Interviewer: The target is a bacterial NAD(P)H-dependent glycerol-3-phosphate dehydrogenase, with this sequence: VYTNDDLVVVELGGALKNIIAIASGVLAGMGFGDNAKAALMTRGLAEITRLGVKLGADPLTFQGLGGIGDLIVTCTSTHSRNYSLGYQLGKGKSLDEIMNHMNMVAEGVYTTESVYNLSKKENVEMPITEALYHVLFENQPVEQAVKTLMGRTKKSE

The starting minibinder is: EDIFDKFLDKIEKILELVLRMRDSGDEDEKEKIKEEIREIIEEILEEFPDIEDEEEIRFLYILLKDLL

Co-folded model of the target and the binder:
Amino acid sequence: VYTNDDLVVVELGGALKNIIAIASGVLAGMGFGDNAKAALMTRGLAEITRLGVKLGADPLTFQGLGGIGDLIVTCTSTHSRNYSLGYQLGKGKSLDEIMNHMNMVAEGVYTTESVYNLSKKENVEMPITEALYHVLFENQPVEQAVKTLMGRTKKSE
Amino acid sequence: EDIFDKFLDKIEKILELVLRMRDSGDEDEKEKIKEEIREIIEEILEEFPDIEDEEEIRFLYILLKDLL
């Protein structure tokens, strides 16, 4: 268990990157475009902001670890294993099918579980993380998860 | 209106522009997009003068300063 600001920020930076990469891949696999990706990244940043503020994380330390620019690259790169996992989920493959062909677990699967558990412990709302957790660990249909998230995008109205 | 939601609307516009810039192969188009992003940043600074009073806005703003 990490107990200092640098370790918390490193884990949060990696977590944001991994979770948003998978979710971005899902959107791409389902045929969504850049507007949906921008909305996803915005909501992901809001989720991590809420958690980071709750935990007292230093946003400047986060920037020193690759920052937001690296997130954008990851969310648009077909070379990311997390993105590829999401893409295949978006195309309708089950997690079991995808994992059998990869010979290894994409890091984002562990990250999603860890961040979901942390969000419940800290009472922080993280809708993207939660939706992805249900898809990955509870077999929620991907299309239902995305429809729920896209409906929530308009809640600010 | 919720001030954080208004801030997020600005961020979403910036991210749309960044994605468009990355898809572009035209350096003139990229420079125009960078100018649009700067204008939105100036709007943020004008519309959110109490950025220090909103911890979540301040946190996110700091995360985004190096985007450009």

Where do they meet?

Designer: On a mostly helical, largely nonpolar patch. The binder's first helix lies along target A38, M41, T42, A46 and I72, while its third covers target T49, V53, P59 and I68, near the loop holding G66 and G67. All structures and outcomes here are predictions, with no measurements behind them.

Interviewer: With that as the baseline, what does L19Y do?

Designer: The design is far less likely to bind, by the model. In the first helix, binder L19 rests against target D34, K37, A38 and M41. With tyrosine, no reliable placement emerges, so any explanation is tentative, but the rigid ring may not fit there.

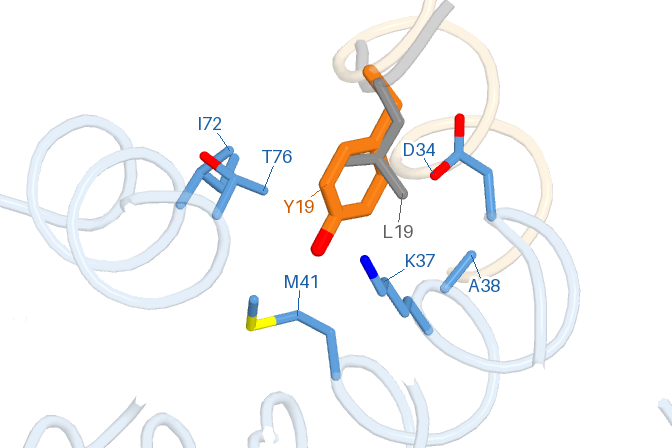
L19Y near target D34, K37, A38 and M41, with the old side chain gray, the new one orange and target residues blue. These views use one predicted model apiece and draw its polar contacts as dashes; the text follows the consensus of the predictions, so the two can differ.

Interviewer: And L63W, in the third helix?

Designer: It underperforms in silico. The leucine touches target P59, F62 and I68. Tryptophan gives up P59 and reaches L45, I48, L65 and G67. Wider reach need not mean better fit, and the bulk may be awkward to house.

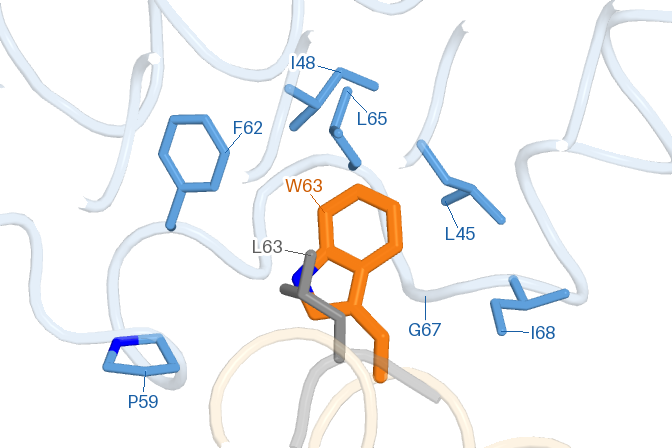
L63W among target L45, I48, P59, F62 and I68.

Interviewer: What about E12R?

Designer: Predicted affinity is much lower. The glutamate, in the first helix, lies over target A38, A39 and T42, and the arginine version has no dependable bound arrangement. Its length or positive charge may be a poor match for these small, neutral residues.

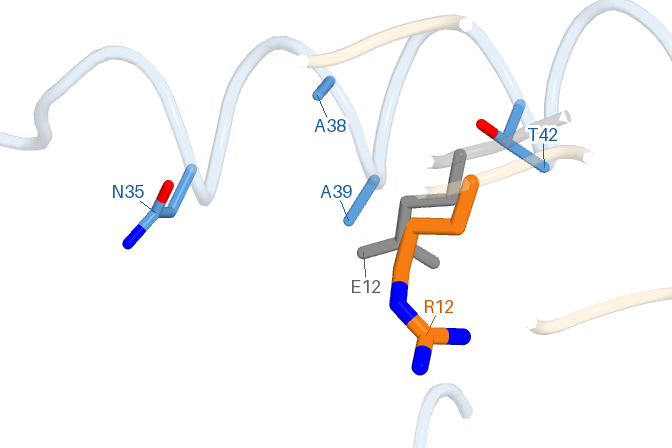
E12R laid onto the earlier design's pose, beside target A38, A39 and T42.

Interviewer: How does F59L fare?

Designer: The modelled interaction gets weaker. From the third helix, binder F59 spreads across target T49, G52, V53, A57 and P59, whereas leucine meets only F62. Binder I62 also trades target L60 for Q63. A broad, flat ring seems to cover this surface in a way leucine cannot.

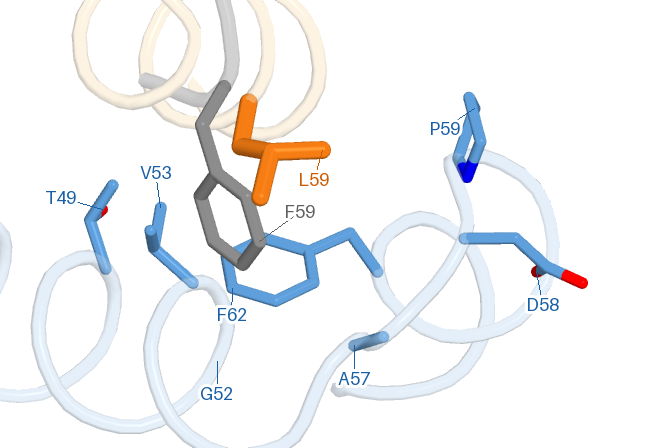
F59L with target T49, G52, V53, P59 and F62.

Interviewer: What happens with L63V?

Designer: It is predicted to destabilize the complex. Valine keeps target P59 and F62 but falls short of I68. Since tryptophan also does worse, I infer that leucine's intermediate size suits this spot.

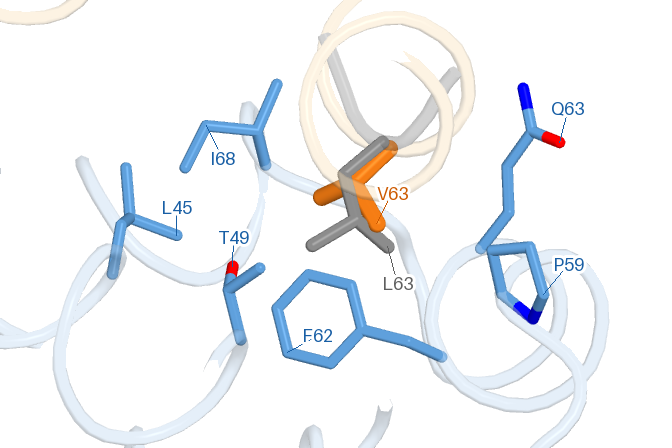
L63V near target P59, F62 and I68.

Interviewer: And E12Q+L15I?

Designer: This design outperforms in silico and becomes the baseline. Glutamine keeps the glutamate's contacts, without the charge. Isoleucine, one helical turn along, retains target A38, M41 and I72 and exchanges T42 for I68. Elsewhere, binder I11 reaches target I68, binder L63 meets target G67, and binder D66 hydrogen-bonds to the backbone of target D70. Both edits plausibly suit a nonpolar surface, but their effects can't be separated.

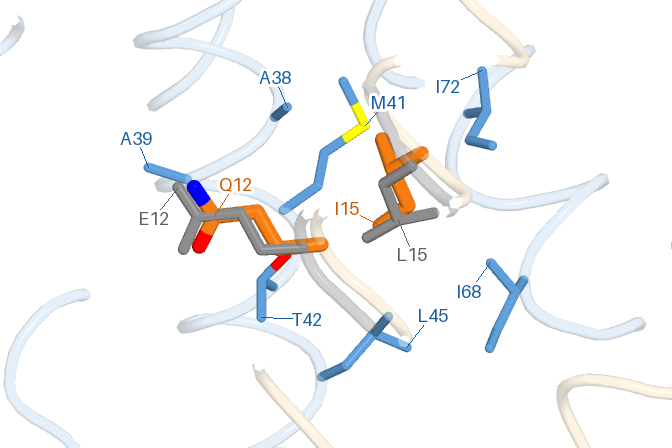
E12Q+L15I against target A38, A39, M41, T42, I68 and I72.

Interviewer: What comes of V18L+L67Q?

Designer: Predicted affinity drops sharply. Position 18, in the first helix, still touches target I72, but position 67, near the end of the third, leaves target I68 and G69 for G67. The binder settles differently, and its F4, L19 and L63 lose contacts. Taking a hydrophobic side chain away from I68 may be the cause, though V18L could contribute.

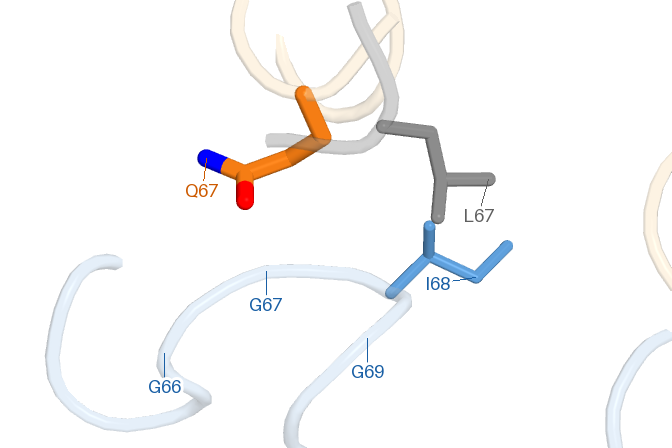
L67Q beside target G67, I68 and G69.

Interviewer: What does E16L do?

Designer: The modelled interaction gets stronger, so E16L joins the baseline. Glutamate at this first-helix position touches only target A38, while leucine also lies against D34 and N35. The likely benefit is extra buried surface, along with the removal of a negative charge near D34.

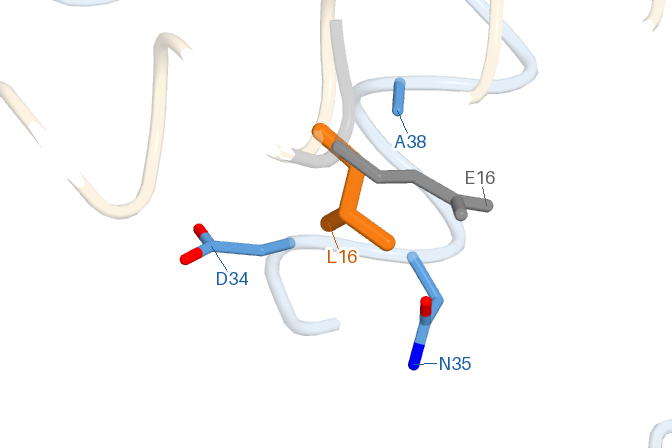
E16L next to target D34, N35 and A38.

Interviewer: And R20K, a turn further on?

Designer: Predicted affinity is essentially unchanged, and the baseline keeps arginine. That residue has no consistent partner on the target, and lysine merely grazes D34. A swap that preserves charge at the rim seems to matter little.

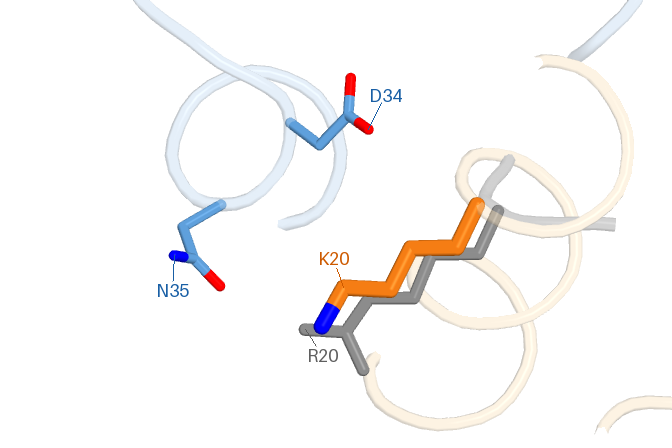
R20K near target D34 and N35.

Interviewer: How about D66N+L67F?

Designer: The pair is less likely to bind, by the model. In the baseline, binder D66, in the third helix, hydrogen-bonds to the target backbone from G67 through D70. Asparagine loses those bonds and only brushes target L60, while phenylalanine preserves the leucine's contacts with target I68 and G69. Backbone amides at the start of a helix welcome a carboxylate, so I suspect D66N, though it isn't isolated.

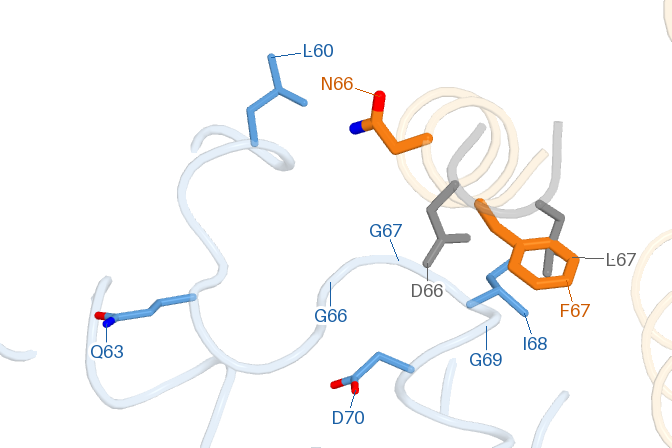
D66N+L67F with target L60 and the stretch from G66 to D70.

Interviewer: What is the result for I62H?

Designer: It performs about the same in silico and isn't carried forward. The isoleucine, in the third helix, touches target P59 and L60, and histidine keeps just P59. The L60 contact apparently contributes little, or histidine makes up for it.

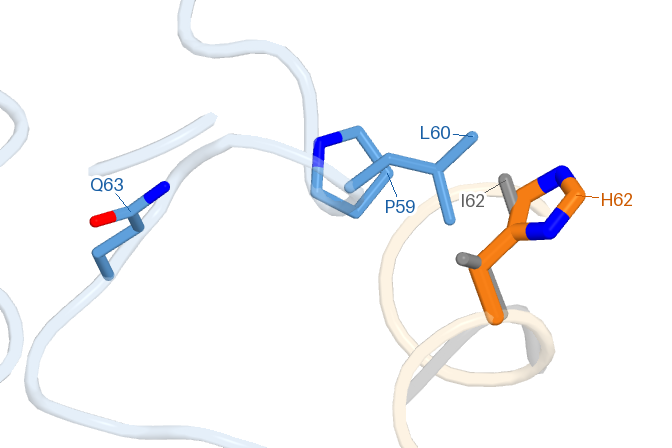
I62H beside target P59 and L60.

Interviewer: And L19V?

Designer: Predicted affinity is lower. Valine retains target D34 but loses A38 and M41, and a new contact between binder R22 and target V73 doesn't compensate. Taken with tyrosine, this suggests the position needs leucine's reach without aromatic bulk.

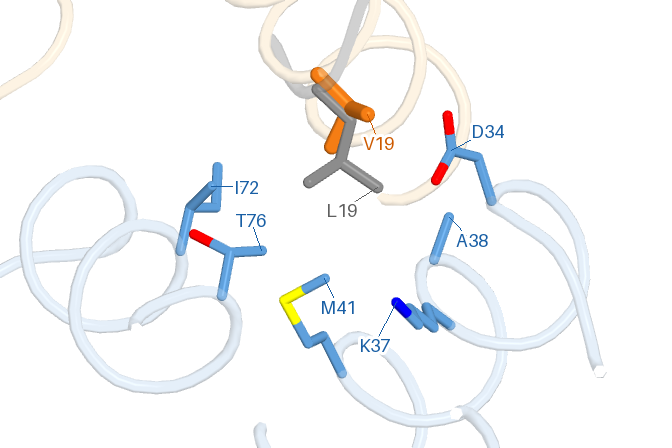
L19V near target D34, A38 and M41.

Interviewer: What about Q12T+E55M?

Designer: The modelled interaction gets much weaker. Threonine hydrogen-bonds to target T42 but loses A39. Methionine, in the third helix, adds target P59 to the existing V53 contact. Despite some gains elsewhere, binder L19 comes away from target A38 and M41, and binder F59 from target G52. Loosening those hydrophobic contacts may outweigh the gains, but I can't say which edit is responsible.

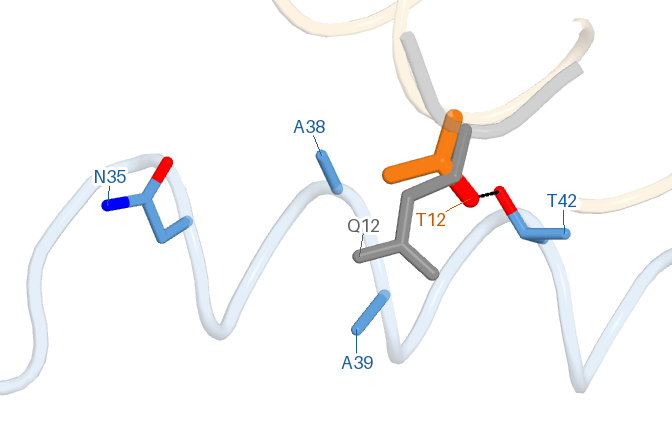
Q12T with target A38, A39 and T42.

Interviewer: How does F4V+D66E do?

Designer: It underperforms in silico. Early in the first helix, binder F4 covers target A46 and T49, while valine makes no lasting contact. Glutamate stays beside target G67 but lacks the aspartate's backbone hydrogen bonds, perhaps because its extra length misplaces the charge. Binder L67 also loses target I68 and G69. Either edit could account for the decline.

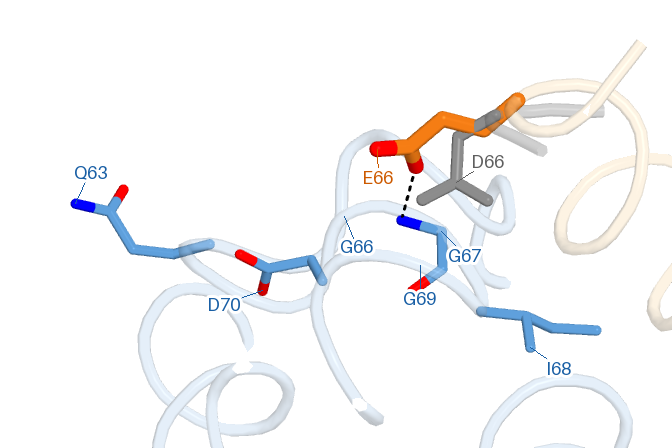
D66E beside target G67, I68, G69 and D70.

Interviewer: And L8Q+L67E?

Designer: They are predicted to destabilize the complex severely. Binder L8, in the first helix, sits against target T42 and A46, whereas glutamine only skims T42 and R43. Glutamate at 67 keeps target I68 and hydrogen-bonds to the G69 backbone, and binder D2 gains a salt bridge with target R50. But binder Q12, L16 and L19 each lose a contact. The new polar bonds probably can't repay the loss of hydrophobic side chains.

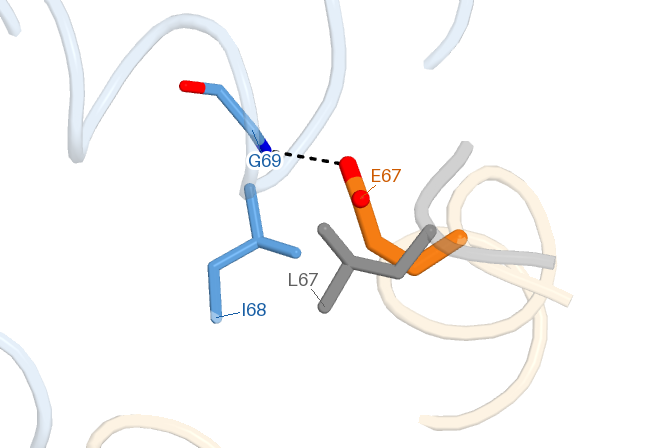
L67E next to target I68 and G69.

Interviewer: What does F59Y+L67K give?

Designer: A design far less likely to bind, by the model. The binder moves: tyrosine leaves the phenylalanine's whole patch for target G66, and lysine leaves target I68 and G69 for V73. Binder L63 also loses its backbone hydrogen bond to target I68. The added hydroxyl, the positive charge or both may be incompatible with the earlier placement.

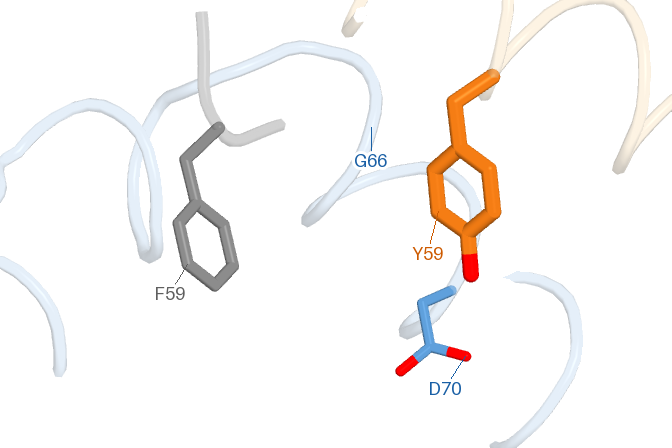
F59Y near target G66 and D70, with the old binder laid onto the new pose.

Interviewer: Which design comes out best overall?

Designer: The one carrying E12Q+L15I+E16L, with much higher predicted affinity than the start and a confidently modelled interface: EDIFDKFLDKIQKIILLVLRMRDSGDEDEKEKIKEEIREIIEEILEEFPDIEDEEEIRFLYILLKDLL

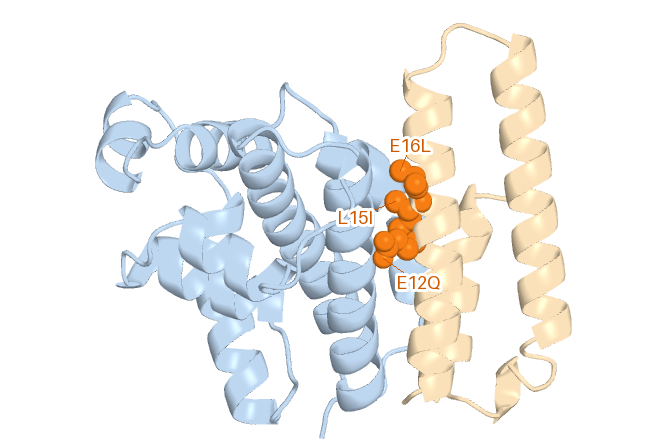
The final complex, with the target pale blue, the binder pale orange and the side chains that differ from the start as orange spheres.

Interviewer: So what does this target want from a binder?

Designer: The predictions favor a well-fitted, mostly hydrophobic face. On the binder's first helix, that means leucines at 16 and 19 over the target's D34 to M41 stretch, with neutral Q12 and aliphatic I15 supported as a pair. On the third, they favor phenylalanine at 59 across target G52, V53 and P59, and leucine at 63 against target F62.

The evidence for binder F4, L8, D66 and L67 comes only from paired edits. It points to keeping hydrophobic cover over target A46 and I68, and a short carboxylate facing the target's G67 to D70 backbone. Binder positions 20 and 62 tolerate the swaps tried.

The predictions argue against arginine at 12, leucine at 59, markedly larger or smaller side chains at 19 and 63, and probably polar ones at 8 and 67. An added hydrogen bond or salt bridge seems a poor trade when it costs hydrophobic packing.